A phenylalanine on a beta strand, set among tyrosines, serines and acidic side chains, was the landmark of this binding site. It belonged to a secretion system C-terminal sorting domain-containing protein from Bacteroidota, and the binder was a nanobody. Every structure and outcome described here came from computation, and none was measured in an experiment.

Target sequence: MKKFLLSLLGIAMLFQFATAEKPAASSKRVIDIYEQEKVLFSTSDSYSGSITKVEVYTLSWSLLLTQEYSGVYSCSTDVSTLGSGNYIVKVTTTKTSYAERFNL

Starting nanobody: QVQLQESGGGLVQAGGSLRLSCAGSGRLSGVNIMAWFRQAPGKEREFVSSIQVSSGGTVYRDSVKGRFTIARDNAANAVYLQMNSLKPEDTAVYYCAAVVFPTRQIYWGQGTQVTVSS

Predicted starting complex, target first:
Amino acid sequence: MKKFLLSLLGIAMLFQFATAEKPAASSKRVIDIYEQEKVLFSTSDSYSGSITKVEVYTLSWSLLLTQEYSGVYSCSTDVSTLGSGNYIVKVTTTKTSYAERFNL
Amino acid sequence: QVQLQESGGGLVQAGGSLRLSCAGSGRLSGVNIMAWFRQAPGKEREFVSSIQVSSGGTVYRDSVKGRFTIARDNAANAVYLQMNSLKPEDTAVYYCAAVVFPTRQIYWGQGTQVTVSS
Repeated sequence: MKKFLLSLLGIAMLFQFATAEKPAASSKRVIDIYEQEKVLFSTSDSYSGSITKVEVYTLSWSLLLTQEYSGVYSCSTDVSTLGSGNYIVKVTTTKTSYAERFNL
Repeated sequence: QVQLQESGGGLVQAGGSLRLSCAGSGRLSGVNIMAWFRQAPGKEREFVSSIQVSSGGTVYRDSVKGRFTIARDNAANAVYLQMNSLKPEDTAVYYCAAVVFPTRQIYWGQGTQVTVSS
């Protein structure tokens, strides 16, 4: 009931908020992602867990790029190989995952 | 505000080495990542390398992996880029950048020219 039973990890992520999980600890997003100069800069904190992976997908959830990290609280992901357009970035941590759209 | 000052650029022959330095001053407490970017004539500015301030974790553009090393000196509030096995295609203005969360600001230095001759 927390998630649709889907074959794609990204779709499960989109429906995390359909569960009874309230943002009890904070109404603020603690995983933050910012694109500049064709680099995705990502941060997390101890509550959200350390970052282990950053992935970039098309809007139809085809994987374009993946970068693994050894459990870091901030990181840089070079997306310069991608053309102009809209994409989905997914950050995976030791505790959760988070995705949002971004534009190049 | 964060202020960055690069140094160490210059002219070098292919196969040679240079070490770039970036000294930071101002309100450094919010800086999460220090990075190097470069811009060749007629091209877009591109990522070269970054270091996470708290952990020392490093990231490199594929074309410089194994040749360039980013390192941080906490005592000097400085970040370095050791560039070995330089190629003509490494010719660019190199910029230091400081990335701040949660404000999502990037502070840039003025750049230092690196020229690699054949």

Numbering runs sequentially along each chain, without an antibody scheme. At the outset, the nanobody's CDR3 covered that phenylalanine, F41, and the target's Y34. CDR2 hydrogen-bonded to the target's S74 and S76, while framework residues R45 and R61 formed salt bridges with the target's E37 and D78. Each step mutated the nanobody and was compared with the baseline, the best design up to that point.

## Step 1: Methionines in CDR1 and CDR3

L28M/F101M was predicted to leave the stability of the complex about the same, so the baseline stayed. Position 28 had no lasting target contact in either form. In CDR3, methionine kept the phenylalanine's contacts with the target's F41, S42 and T43 but gave up D32 and Y34, suggesting that the ring was dispensable.

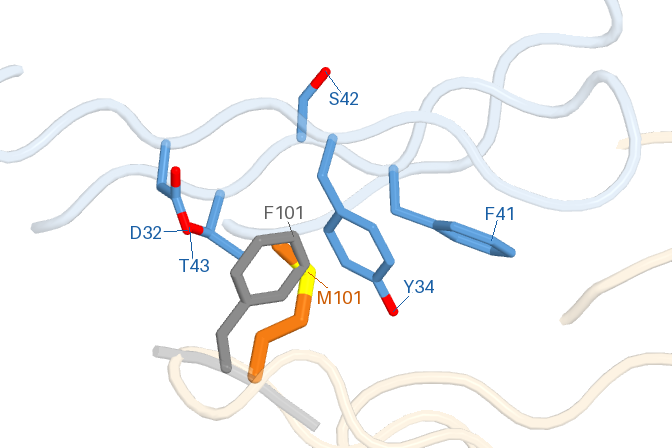
F101M beside target D32, Y34, F41, S42 and T43, with the old side chain gray, the new one orange and target residues blue. Here and below, any dashes link polar atoms that lie close in one sampled model; only those that persist from model to model count as bonds in the text.

## Step 2: All three loops

N32P/S50D/I106Y was predicted to destabilize the complex greatly, and no reliable pose emerged. Binder N32 had only grazed the target, but S50 had hydrogen-bonded to target S76, and I106 had rested against Y34, Q36 and F41. A charge or a bulky ring may have fitted those spots poorly, though the causes could not be separated.

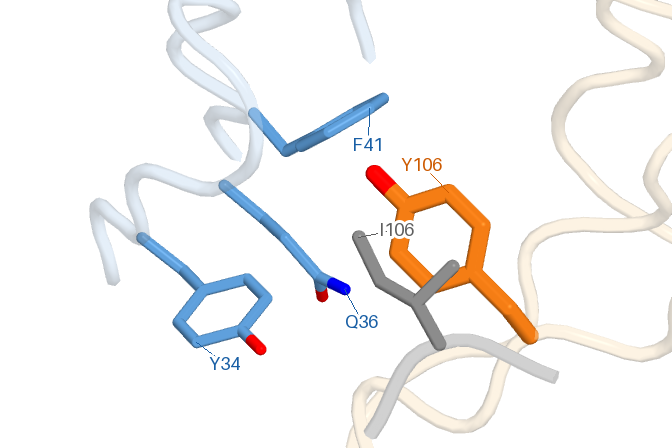
I106Y with target Y34, Q36 and F41.

## Step 3: Neighbors in CDR3

F101M/P102R was predicted to stabilize the complex greatly and became the baseline. The pose shifted, placing M101 against the target's Y34, F41, T43 and S74. P102 had brushed target D32, whereas R102 found no steady partner. Since F101M had brought no gain in step 1, removing the rigid proline may have let the loop settle around the flexible methionine.

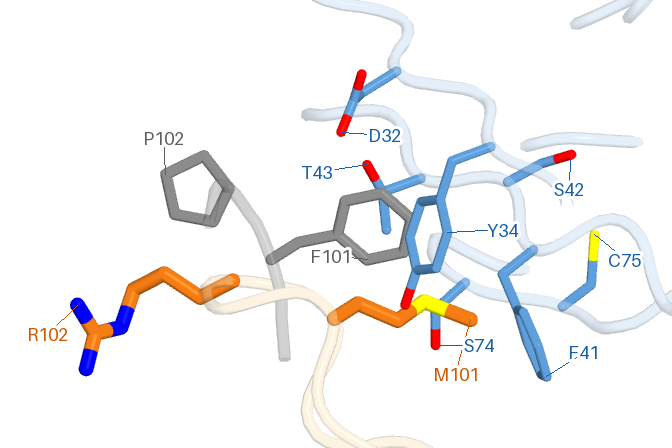
F101M/P102R with target D32, Y34, F41, T43 and S74.

## Step 4: Two rings and a valine

With S55Y/V100W/M101V, the prediction was a less stable complex. Y55 in CDR2 gained packing on the target's V72 and Y73, while W100 in CDR3, like the valine before it, only skimmed Y34. The shorter V101 no longer reached target S74, and binder I106 left F41, losses that may have outweighed the new packing.

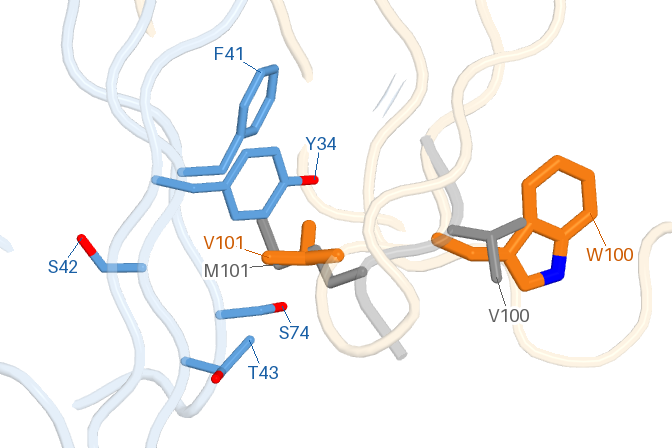
M101V/V100W near target Y34, F41, T43 and S74, with the old binder overlaid on the new pose.

## Step 5: Positions 53 and 106

V53P/I106V was predicted to destabilize the complex. CDR2 position 53 made no steady contact before or after. Valine at 106, a carbon smaller than isoleucine, kept target Q36 but lost F41. Binder Q52 also lost its hydrogen bond to S74, perhaps because the adjacent proline constrained the loop.

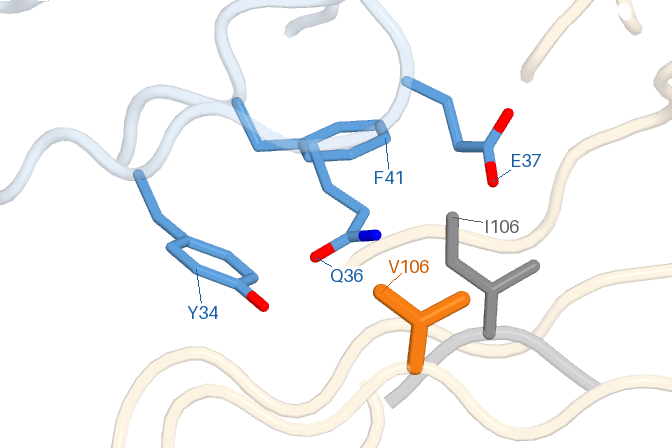
I106V with target Y34, Q36, E37 and F41.

## Step 6: Charge, ring and proline

A large destabilization was predicted for N32D/S55F/V100P. F55 settled on target Y73, while binder positions 32 and 100 stayed at the fringe, and M101 traded target S74 for S42. These modest contact changes did not explain so large a drop.

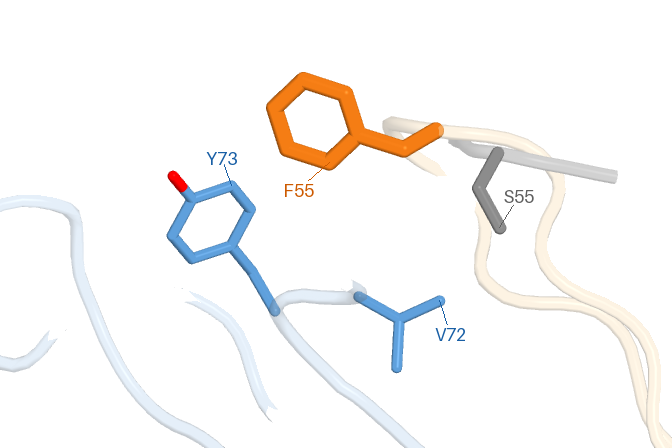
S55F beside target V72 and Y73.

## Step 7: Positions 101 and 102

M101P/R102K left the predicted stability essentially unchanged and was not adopted. Proline kept only target T43 from the methionine's contacts, and lysine, like arginine, had no steady partner. Binder I33 regained target S74, but the contacts did not fully explain this tolerance.

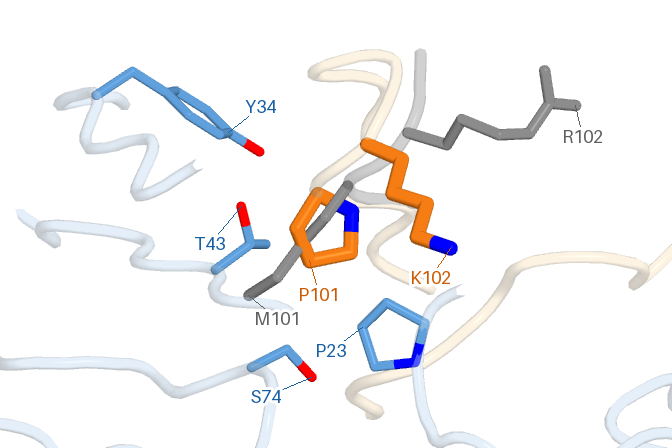
M101P/R102K near target P23, Y34, T43 and S74, with the old binder overlaid on the new pose.

## Step 8: Positions 33 and 50

I33N/S50Y was predicted to destabilize the complex severely, leaving no credible pose. The CDR1 isoleucine had lain against the target's F41, C75 and S76. A polar asparagine probably suited that patch poorly, and tyrosine may have been too large for the serine's place beside S76.

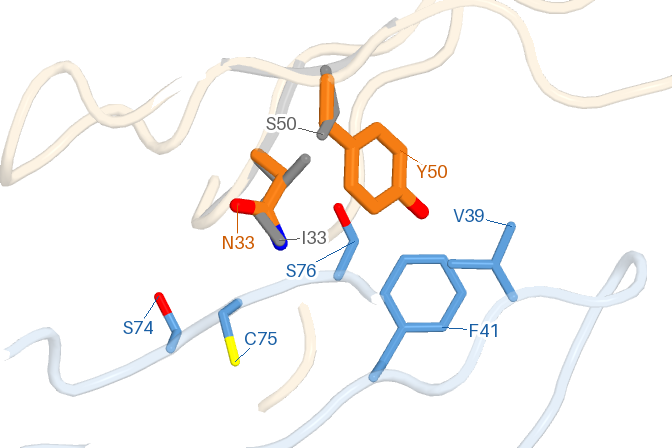
S50Y/I33N overlaid on the earlier pose, near target V39, F41, C75 and S76.

## Step 9: Threonine and asparagine

For S50T/R104N, the complex was predicted to be much less stable. T50 kept the hydrogen bond to target S76 and added packing there. In CDR3, N104 made a backbone hydrogen bond with target Y34 but could not replace the arginine's salt bridge to D32. The pose shifted, and binder Q52 and R61 lost their hydrogen bonds to S74 and S80.

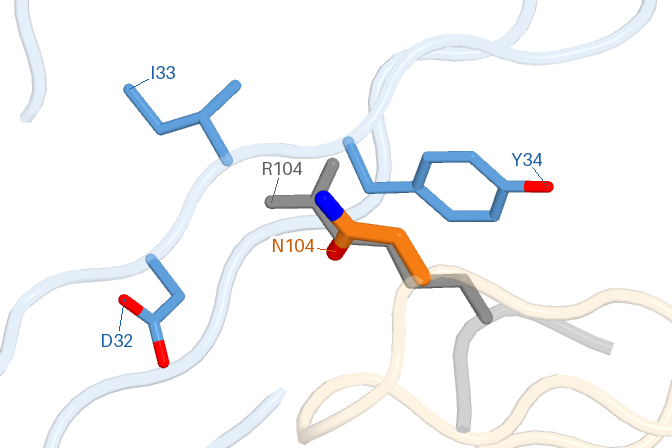
R104N with target D32, I33 and Y34.

## Step 10: Positions 55 and 100

S55T/V100Y was predicted to destabilize the complex. The new side chains, like the old, only grazed the target's V72 and Y34, respectively. Binder M101 moved from Y34 to S42, so the ring at 100 may have disturbed its neighbor without adding packing of its own.

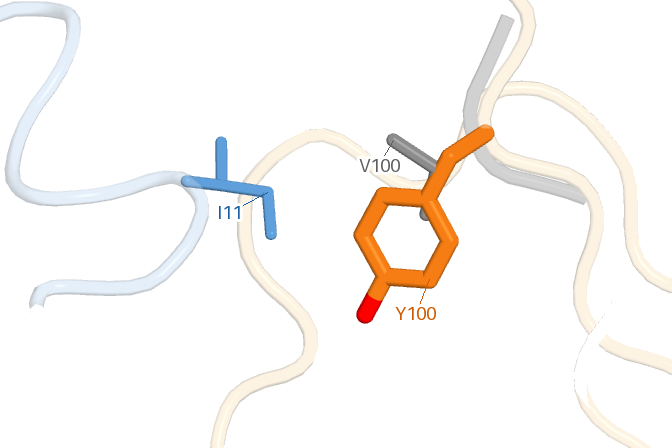
V100Y and target I11, with the old binder overlaid on the new pose.

## Step 11: Alanine, lysine and phenylalanine

The complex was predicted to lose stability with S55A/R104K/I106F. A55 lost a faint contact with target V72, but K104 preserved the salt bridge to D32, and F106 still covered Q36 and F41. The cost may have arisen at target S74, which lost its hydrogen bond to binder Q52 and its packing with M101.

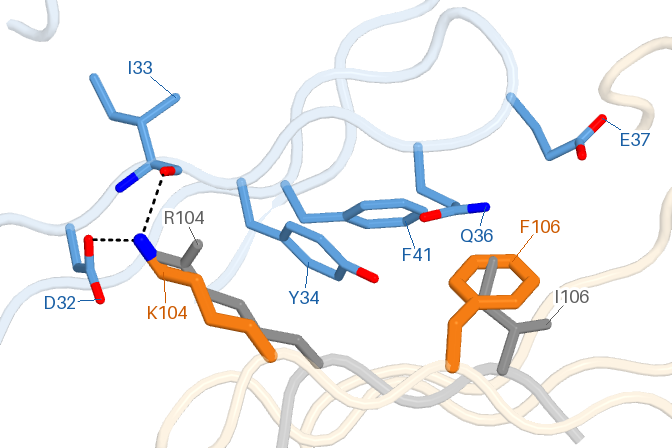
R104K/I106F with target D32, Y34, Q36 and F41.

## Step 12: Three sites in CDR3

V99Y/V100M/I106N was predicted to destabilize the complex sharply and yielded no dependable pose. Binder V99 and I106 had both pressed on target F41, while V100 was peripheral. Enlarging the first and making the second polar plausibly spoiled the nonpolar cover over that ring.

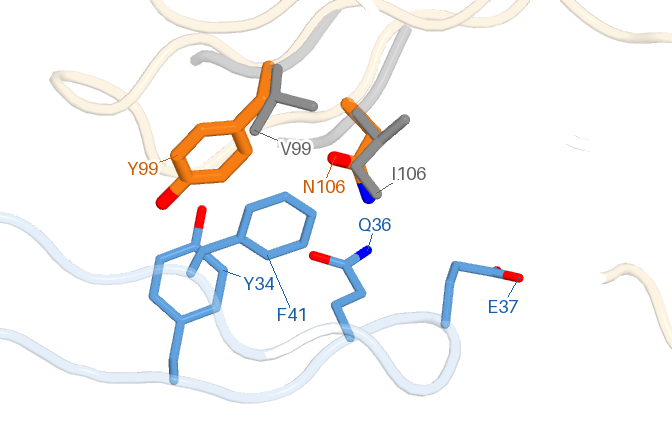
I106N/V99Y overlaid on the earlier pose, near target Y34, Q36, E37 and F41.

## Step 13: CDR1 and position 52

S29D/G30I/Q52E was predicted to stabilize the complex, and all three mutations joined the baseline. Positions 29 and 30 had no steady target contact before or after. E52 kept the glutamine's interactions with target S74, added packing on V72 and hydrogen-bonded to the backbone of Y73 and S74. A carboxylate readily accepts bonds from backbone amides, making E52 the likeliest contributor, although it was not tested alone.

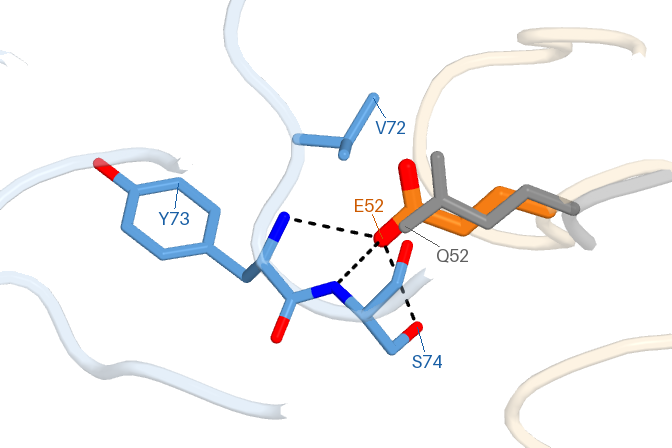
Q52E with target V72, Y73 and S74.

## Step 14: Nonpolar side chains in CDR3

Destabilization was predicted for R104V/I106M. M106 retained the target's Q36 and F41, and V104 still touched Y34, but the salt bridge to D32 disappeared. That loss was a plausible cause, along with binder M101 leaving S74.

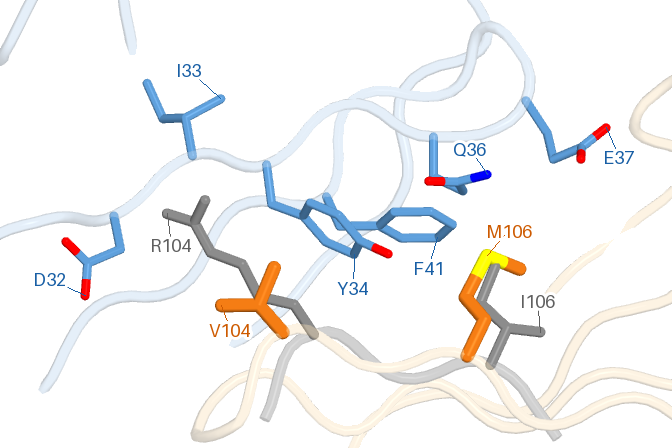
I106M/R104V with target D32, Y34, Q36 and F41.

## Step 15: Positions 32 and 52

N32E/E52V was predicted to make the complex less stable. Binder position 32 remained marginal. V52 still touched target S74, but its nonpolar side chain could not make the glutamate's hydrogen bonds, and binder R61 lost its salt bridge to D78. This supported a role for polar bonding at 52.

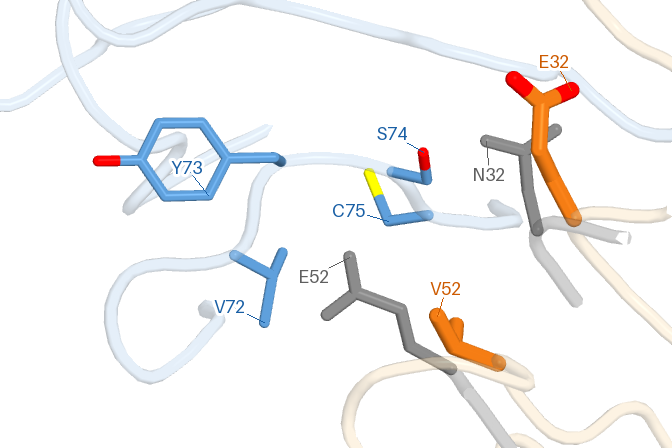
E52V/N32E with target V72, Y73, S74 and C75.

## Step 16: Positions 33 and 104

I33R/R104Y brought a steep predicted loss of stability, and no trustworthy pose was found. Arginine put a long, charged side chain where isoleucine had nestled against the target's S74 and C75, while tyrosine removed the charge facing D32. Either could have been responsible.

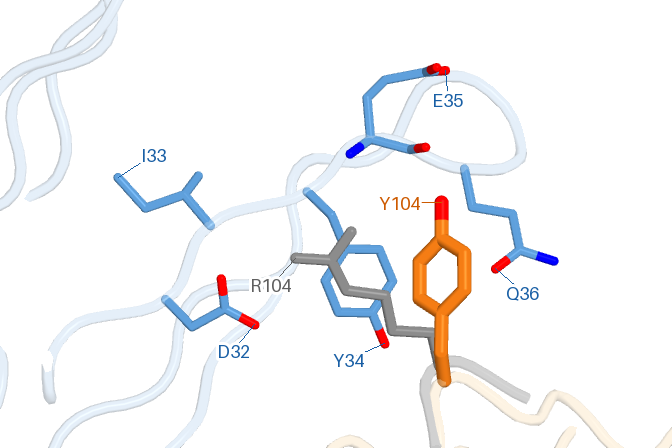
R104Y overlaid on the earlier pose, near target D32, I33, Y34 and Q36.

## Step 17: Glycine and phenylalanine

S50G/I106F was predicted to destabilize the complex strongly. Glycine lacked the hydroxyl that had bonded to target S76, and binder F47 also lost contact there. F106 kept Q36 and F41 and extended to target E37, but this broader packing apparently did not compensate.

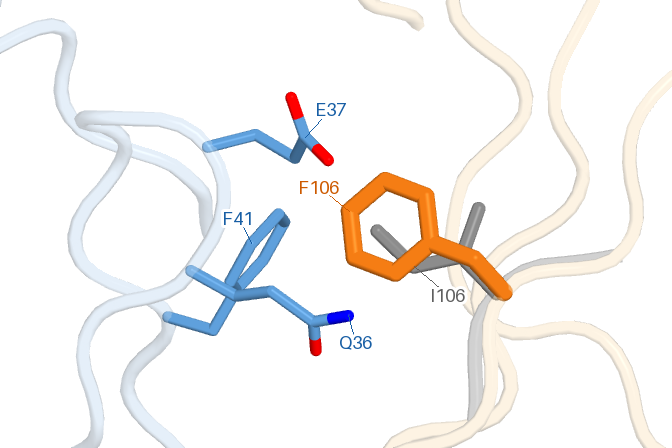
I106F with target Q36, E37 and F41.

## Step 18: Threonine and tyrosine

With S50T/I106Y, the predicted complex was far less stable. T50 kept the bond to target S76, and Y106 packed on Q36, E37 and F41 while hydrogen-bonding to the Q36 backbone. Yet framework residues F37 and F47 lost the target's V39 and S76, respectively, suggesting that the extra bulk unseated the nanobody.

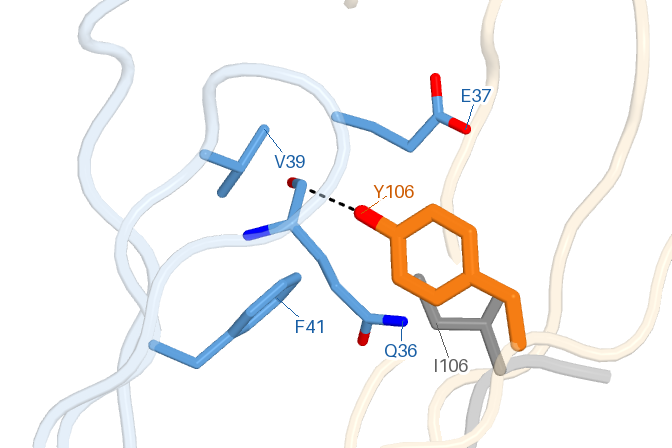
I106Y with target Q36, E37, V39 and F41.

## The design and its target

The best design came from step 13 and carried S29D/G30I/Q52E/F101M/P102R. It was predicted to form a much more stable complex than the starting nanobody, with a confidently modelled interface.

Final nanobody: QVQLQESGGGLVQAGGSLRLSCAGSGRLDIVNIMAWFRQAPGKEREFVSSIEVSSGGTVYRDSVKGRFTIARDNAANAVYLQMNSLKPEDTAVYYCAAVVMRTRQIYWGQGTQVTVSS

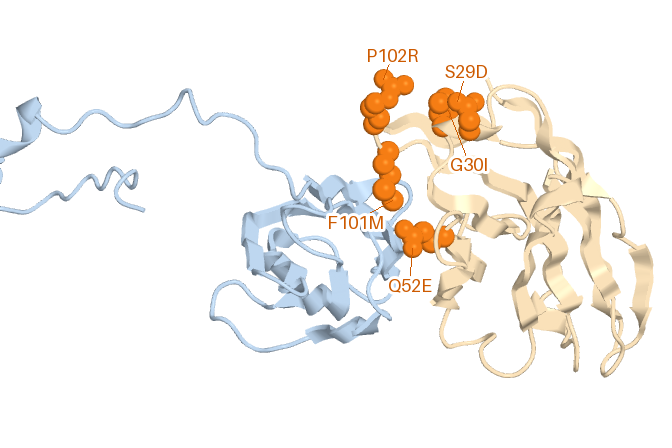
The final complex, with the target pale blue, the binder pale orange and side chains that differ from the start as orange spheres.

The predictions favored nonpolar cover for target F41 from binder V99, M101 and I106, and a compact hydrophobic residue at binder position 33 against S74 and C75. Position 101 tolerated some variety, and the largest gain came when its methionine was paired with replacement of P102.

Around that core, they favored glutamate at 52 for the target's Y73 and S74 backbone, serine at 50 for S76, and arginine at 104 for D32. The framework, never mutated, supplied packing through F37, F47 and W108, and salt bridges from E44, R45 and R61 to the target's K38, E37 and D78.

The predictions argued against replacing binder S50 or I106, making I33 polar, removing the charge at 104, or adding rings at the peripheral positions 55 and 100. Because mutations always came in groups, these remain inferences, but added contacts repeatedly failed to help when existing ones were displaced.